Student: What is the target, and where is its site?

Tutor: It is an AraC/XylS-type helix-turn-helix protein from Skermanella aerolata, possibly just one domain of it. The site spans several helices and their adjoining loops. All structures and binding effects here come from computation, not measurement.

Student: The target sequence is: MKQAGGLLNDVTVPTLGVDEMDPPPARGGLAPWQERRAKELMSTHLARQIPLALVAGECRLSVSHFARSFKQCTGKPPHRWLLENRVERAKELLLDPGTSLAEVALDCGFSDQSHFTRVFSRTVGTSPGTWRRIRLQRRPHGCGSSSQSTLCFDNQAVA

The starting design, a 64-residue minibinder, is: SISPEEDREIVYDFHREILEEGGYVGWAEELLEEIREEAEKDPAWIPTYYRMKRLLEEYKRRHQ

In silico complex, binder last:
Amino acid sequence: MKQAGGLLNDVTVPTLGVDEMDPPPARGGLAPWQERRAKELMSTHLARQIPLALVAGECRLSVSHFARSFKQCTGKPPHRWLLENRVERAKELLLDPGTSLAEVALDCGFSDQSHFTRVFSRTVGTSPGTWRRIRLQRRPHGCGSSSQSTLCFDNQAVA
Amino acid sequence: SISPEEDREIVYDFHREILEEGGYVGWAEELLEEIREEAEKDPAWIPTYYRMKRLLEEYKRRHQ
């Protein structure tokens, strides 16, 4: 009477998986080292298109498996991740008013200025030229200098 | 889990996205070559391979 194993019937079907149970799909699909390595490679090569097969190979994955796993892990496919990082780099370069839009595009790895402008506008919501113009029109110092005198400005004036 | 047919469609969709959103012809060519090799081993990939090849050729024509 102490046997607790007297179930009415054996509802346990032998695992029909003479197959090995695949491990549960990992959330994200990449191991932490794979994700770090992929992001490092893509980030250090923004200025030129590295082969996707190279990145996937460093992760020991096929191209298709890498792309799927990268999206699961980061929420976006590798090409979108790369383009967004190029745009963020471009914003930094655009703050130098001496750098032309064509130079920014080339330095960030875009094929030409037209491609750069299209991607930037889609990602940021305004053209790179307009974005730069607005950002460079901000006064870096001079709170209240619209009234021509700030405490900082008046205190620094020799006159 | 996803079926093999769903897996092949996911690969096709990625191929389309890297072309249409990024213009990443080099990446599309790398992926297409991988799928060509897979189709040699598994005939179920043959239709997907030709769909991908056609899309890449059409893309190149439009963006000469």

Would a variant with D7L, E21V, Y24M and L31N be a stronger or weaker candidate?

Tutor: Much weaker, the prediction suggests, with no reliable placement on the target. It gives up salt bridges from binder Asp7 to target Arg68 and from binder Glu21 to target Arg80, and alters packing residues too, so no single substitution can be blamed. The starting design remains the incumbent, our best so far.

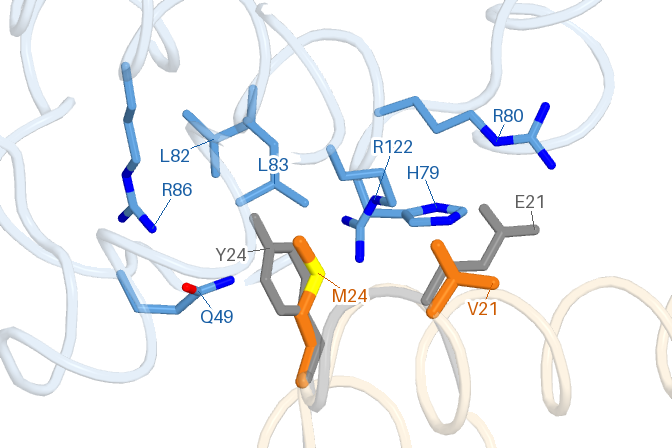
Y24M and E21V overlaid on the earlier pose near target Gln49, His79 and Arg80, with old side chains gray, new ones orange and target residues blue. The close-ups each come from a single predicted structure, whose polar contacts are dashed; some don't hold up in repeat predictions, and the text doesn't count them.

Student: Would H15L make the binder better?

Tutor: Probably not; it is predicted to be worse. Neither histidine nor leucine at this first-helix position touches the target consistently, so contacts don't explain the decline.

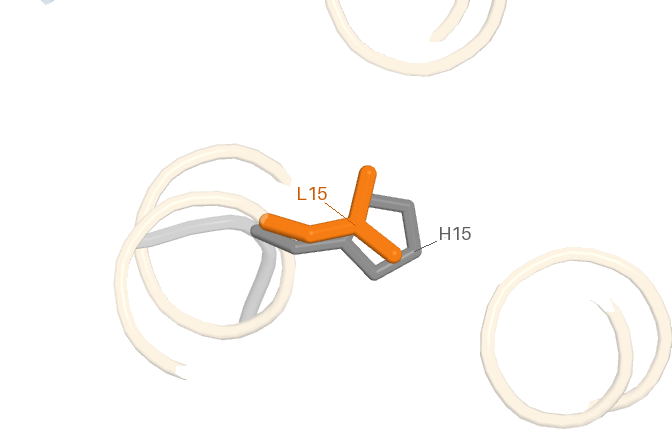
H15L, with no target residue close enough to draw.

Student: Should a variant with D7Y, F14K, E17D and E34D be considered a downgrade?

Tutor: Yes, a steep predicted downgrade, without a convincing complex. Binder Phe14 rests against target Leu52, Ala67 and Pro77 through His79, a largely nonpolar patch that may suit lysine poorly. Shortening binder Glu34 could also strain its hydrogen bonds to target Val63 and Ser64.

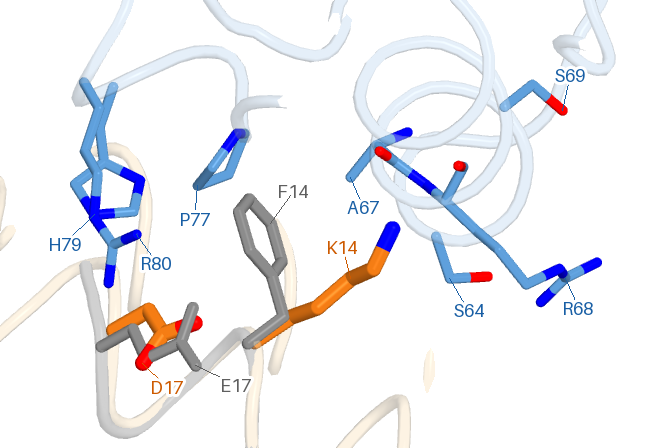
F14K and E17D overlaid on the earlier pose near target Ala67, Pro77 and His79.

Student: Tell me whether V11A affects binding.

Tutor: It seems to: predicted binding weakens sharply. Binder Val11 only grazes target Ser64, yet with alanine the binder shifts. Its Tyr24 leaves target His79, its Trp27 leaves target Gln49, and its Glu34 loses the hydrogen bond to the target Val63 backbone. Valine's bulk may help seat the first helix.

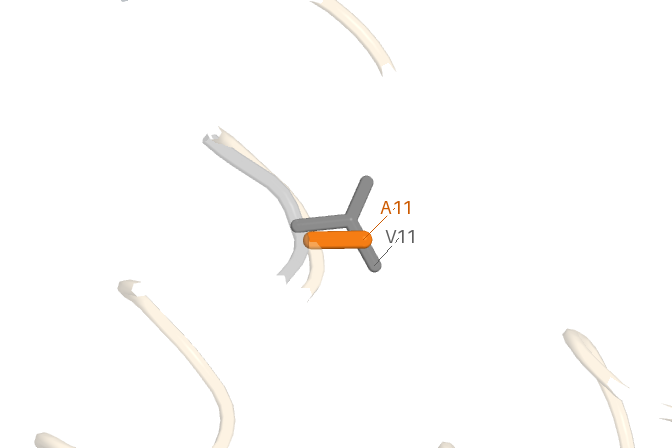
V11A, with the old binder overlaid on the new pose and no target residue near enough to draw.

Student: Is complex formation favoured or disfavoured by V11L, E17W, E30A and L31Q together?

Tutor: Strongly disfavoured in the model, which finds no dependable arrangement. In the binder's second helix, Glu30 hydrogen-bonds to the backbone of target Leu52 and Ala53, which alanine's side chain cannot do, and glutamine replaces the leucine lying against target Val63. Either might contribute.

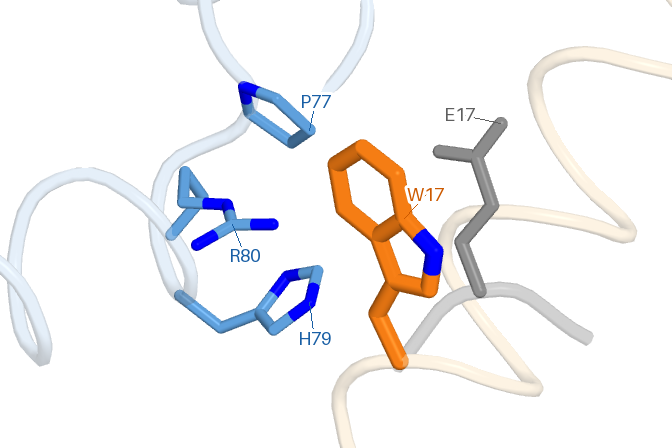
E17W near target Pro77, His79 and Arg80.

Student: Does E21V alone hurt or help?

Tutor: It is predicted to hurt badly. Binder Glu21 hydrogen-bonds to target His79 and pairs with target Arg80, whereas valine merely leans on that arginine. Binder Glu17 takes over both polar interactions, apparently without making up the loss, and binder Trp27 loses target Gln49.

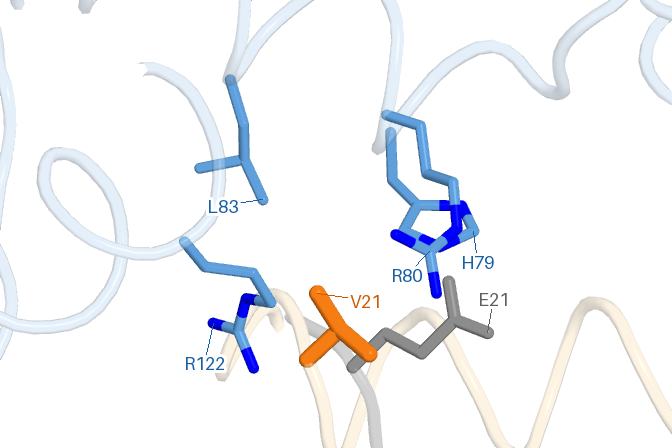
E21V beside target His79 and Arg80.

Student: Would G22R make a stronger or weaker candidate?

Tutor: Far weaker, by prediction, with no trustworthy pose. Binder Gly22 has no lasting target contact to lose. It sits in the loop after the first helix, which may need glycine's backbone freedom, or arginine may be unwelcome near the target's own positive charges.

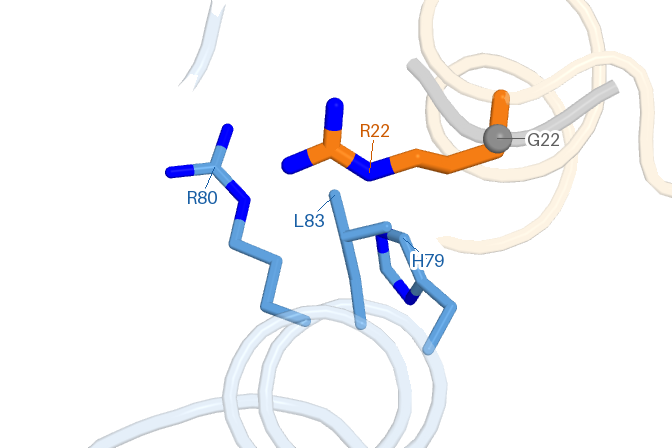
G22R near target His79, Arg80 and Leu83.

Student: Would Y24F improve the binder?

Tutor: Probably, yes; predicted binding is better. In the binder's loop, Tyr24 lies against target Gln49 and His79. Phenylalanine keeps His79 and reaches target Leu82 and Leu83, although binder Trp27 loses its Gln49 contact. Removing the hydroxyl plausibly lets the ring settle against those leucines. This variant becomes the incumbent.

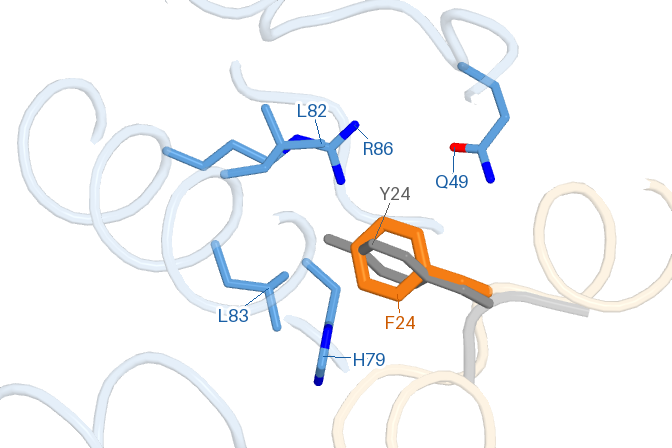
Y24F among target Gln49, His79, Leu82 and Leu83.

Student: Is E34Y a downgrade from that incumbent?

Tutor: Yes, a predicted downgrade. Tyrosine still contacts target Ser62 and Val63, but loses glutamate's hydrogen bonds to the Val63 and Ser64 backbone and the Ser64 side chain. A carboxylate probably suits the exposed backbone at this helix start, and new packing elsewhere doesn't seem to compensate.

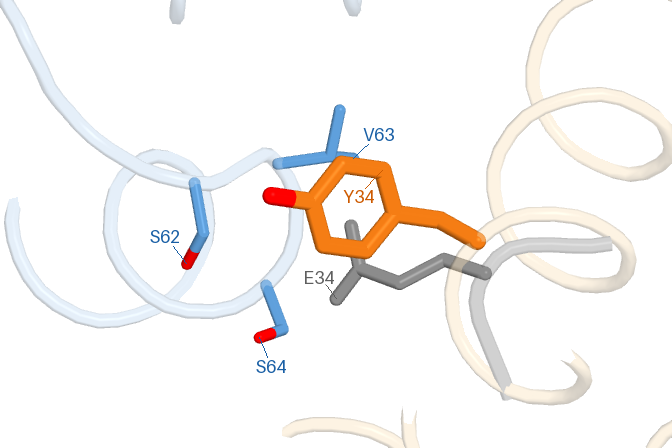
E34Y beside target Ser62, Val63 and Ser64.

Student: Do D7L, D13E, F14M and H15L together affect binding?

Tutor: They seem to: modelled binding improves. Binder Leu7 packs against target Arg68, replacing the salt bridge. Binder Met14 keeps target Ala67 and trades phenylalanine's other partners for Ser64 and Arg68, whose long side chain offers nonpolar surface. Binder Glu21 loses its hydrogen bond to target His79 but gains Leu83 packing and an Arg122 salt bridge, while binder Trp27 regains target Gln49.

Binder positions 13 and 15 make no steady contact, and H15L alone looked worse. Credit therefore belongs to the set, which carries forward with Y24F as the incumbent.

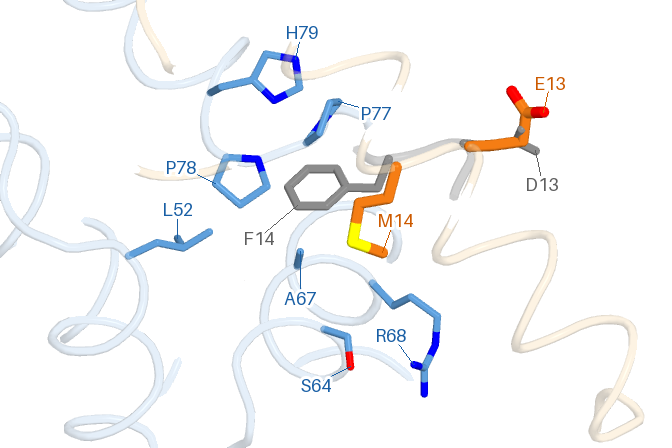
F14M and D13E, with target Ser64, Ala67, Arg68 and His79.

Student: Do I18Q, F24K, W27V and E30Y favour or disfavour the complex?

Tutor: They heavily disfavour it in the prediction, leaving its geometry uncertain. Binder Ile18, Phe24 and Trp27 all press on target His79, and Trp27 also hydrogen-bonds to the target Ile50 backbone. Polar or smaller replacements probably dismantle that cluster, though their separate effects are unknown.

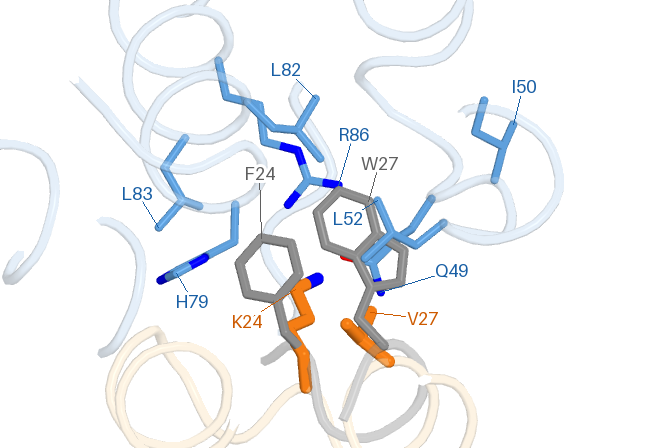
W27V and F24K overlaid on the earlier pose near target Ile50, His79 and Leu82.

Student: Does F24R hurt or help?

Tutor: It is expected to hurt greatly, and no credible pose emerges. Binder Phe24 now touches target Gln49, His79, Leu82 and Leu83. A charged, flexible arginine is probably a poor match for the leucines.

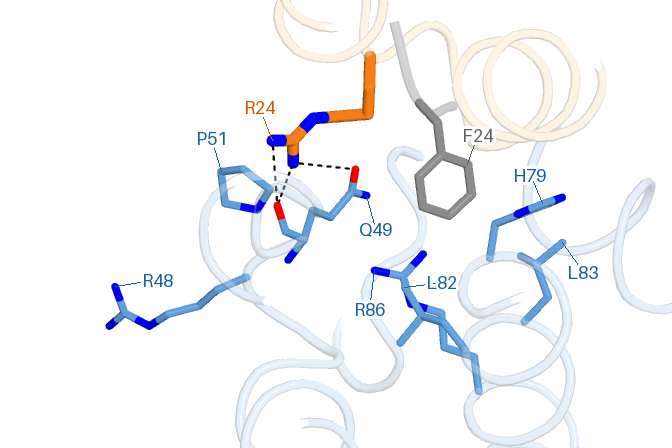
F24R near target His79, Leu82, Leu83 and Arg86.

Student: Is the G23Q variant stronger or weaker?

Tutor: Neither; it is predicted to be about equivalent. Binder Gly23 just brushes target Gln49 and His115. Glutamine packs on His115, and its backbone hydrogen-bonds to Gln49. Binder Glu17 gains a salt bridge to target Lys71, but binder Glu21 loses its backbone hydrogen bond to His115. These changes may cancel, and the incumbent keeps glycine.

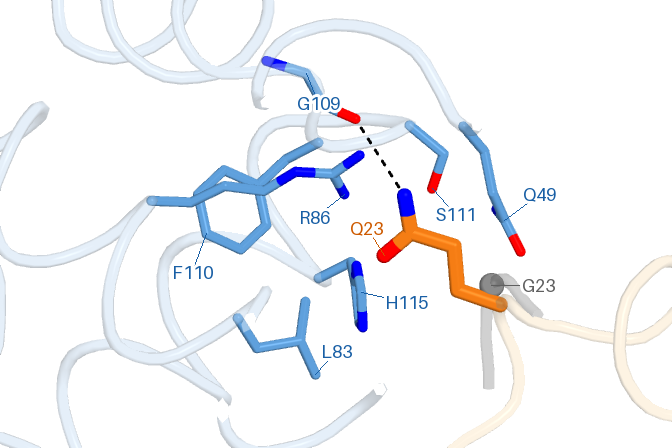
G23Q near target Gln49 and His115.

Student: Would F24N, W27K, E34Y and T48E make the binder better?

Tutor: Probably not; the prediction is far worse and cannot place the binder with confidence. The aromatic rings against target His79 and Leu82 disappear, and E34Y already looked unfavourable alone. Binder Thr48, in the third helix, has no regular target partner.

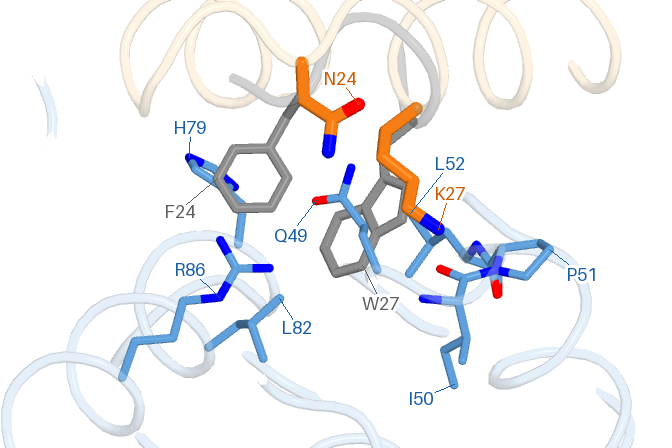
W27K and F24N overlaid on the earlier pose near target Gln49, His79 and Leu82.

Student: Should E17Q, E21L, G22A and E30Y count as a downgrade?

Tutor: Yes, a severe predicted one, with no well-defined complex. Leucine cannot make binder Glu21's salt bridges to target Arg80 and Arg122, and binder Glu17 is no longer acidic either. The loop's Gly22 and the hydrogen-bonding Glu30 also change, so the cause stays unresolved.

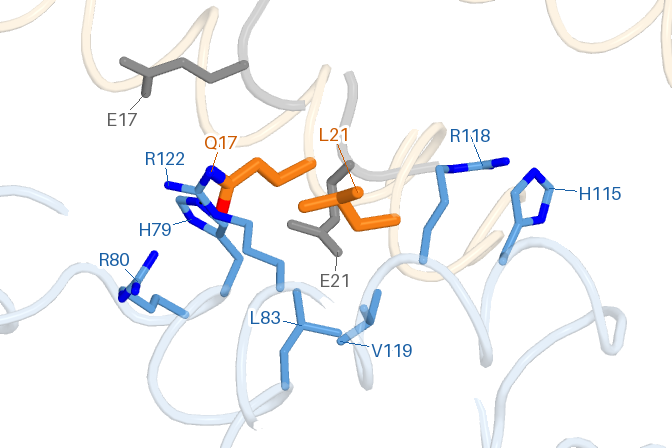
E21L and E17Q near target His79, Arg80 and Arg122.

Student: Tell me whether L7Q, I18T, G23Q and F24Q affect binding.

Tutor: Apparently so: computed binding falls a long way. Binder Gln7 lets go of target Arg68, and binder Thr18 scarcely reaches target His79. Binder Gln23 and Gln24 hydrogen-bond to target Ser111 and Gln49 respectively, but phenylalanine's packing is gone. The new polar contacts seem a poor exchange for nonpolar ones.

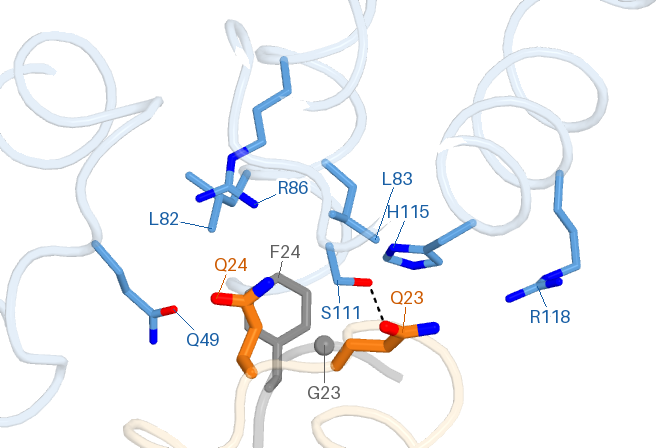
F24Q and G23Q near target Gln49, Ser111 and His115.

Student: Is complex formation favoured by F24I?

Tutor: No, it is markedly disfavoured in the model. Isoleucine retains target His79 but loses Gln49, Leu82 and Leu83. Being hydrophobic is apparently insufficient; this position seems to need the reach of a flat ring.

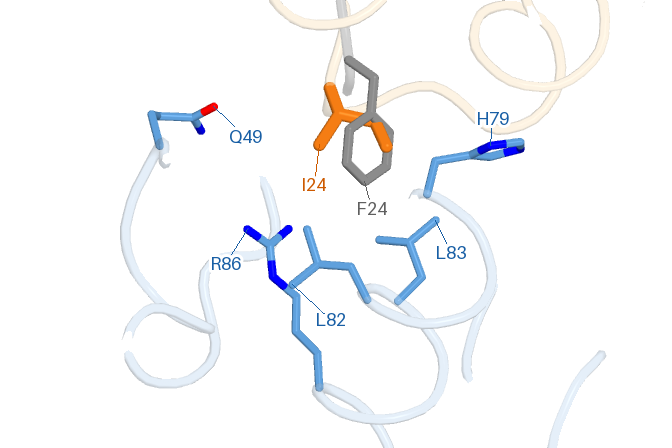
F24I with target Gln49, His79, Leu82 and Leu83.

Student: Does F24D hurt or help?

Tutor: It hurts predicted binding severely, and the binder has no reliable position. Aspartate is short and charged, so it probably cannot cover target Leu82 and Leu83 as phenylalanine does, even with target Arg86 nearby as a possible partner.

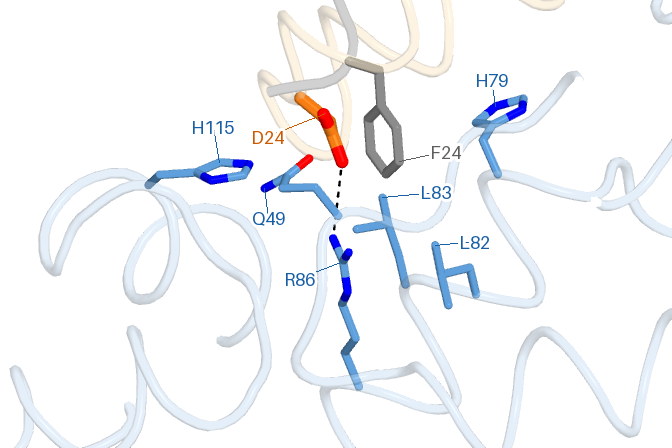
F24D near target Leu82, Leu83 and Arg86.

Student: Would L7V, I18E, G23A and F24Y give a stronger or weaker candidate?

Tutor: A much weaker one is predicted, in a different pose. Binder Val7 touches target Ser64 and Arg68, but binder Glu18 leaves target His79 to hydrogen-bond with the Leu52 backbone. Binder Ala23 and Tyr24 only skim target Gln49. Losing the packing around His79 may underlie the rearrangement.

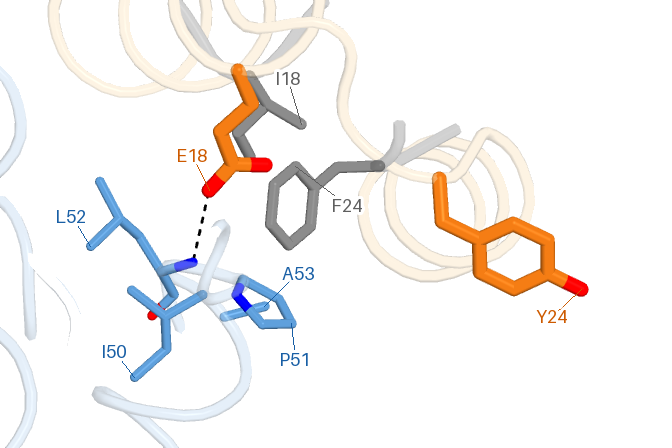
F24Y and I18E, with the old binder overlaid on the new pose near target Pro51, Leu52 and Ala53.

Student: Which design is best overall?

Tutor: The incumbent carrying D7L, D13E, F14M, H15L and Y24F. It is predicted to bind far better than the start, with a confidently modelled interface.

Its sequence is: SISPEELREIVYEMLREILEEGGFVGWAEELLEEIREEAEKDPAWIPTYYRMKRLLEEYKRRHQ

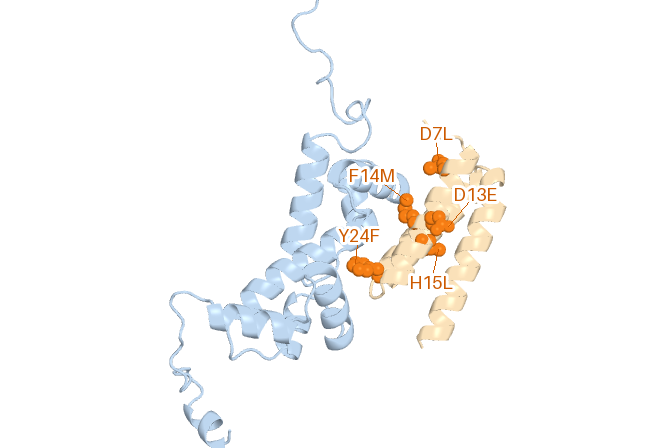
The final complex, with the target pale blue, the binder pale orange and side chains differing from the start as orange spheres.

Student: So what does this target want from a binder?

Tutor: The predictions favour nonpolar packing around target His79 and Leu82, flanked by acidic side chains. The binder's Ile18, Phe24 and Trp27 supply that packing, with the clearest evidence for phenylalanine at 24. Its Glu21 pairs with target Arg80 and Arg122, while its Glu30 and Glu34 hydrogen-bond to exposed backbone at target Leu52, Ala53, Val63 and Ser64.

Binder Leu7, Ile10 and Met14 cover target Arg68, and binder Leu31 covers target Val63 and Ser64, though none is tested alone. The predictions argue against charge or isoleucine at binder position 24, valine at 21, tyrosine at 34, arginine at 22 and alanine at 11. The last two make little direct contact, yet the models favour keeping Gly22 and Val11.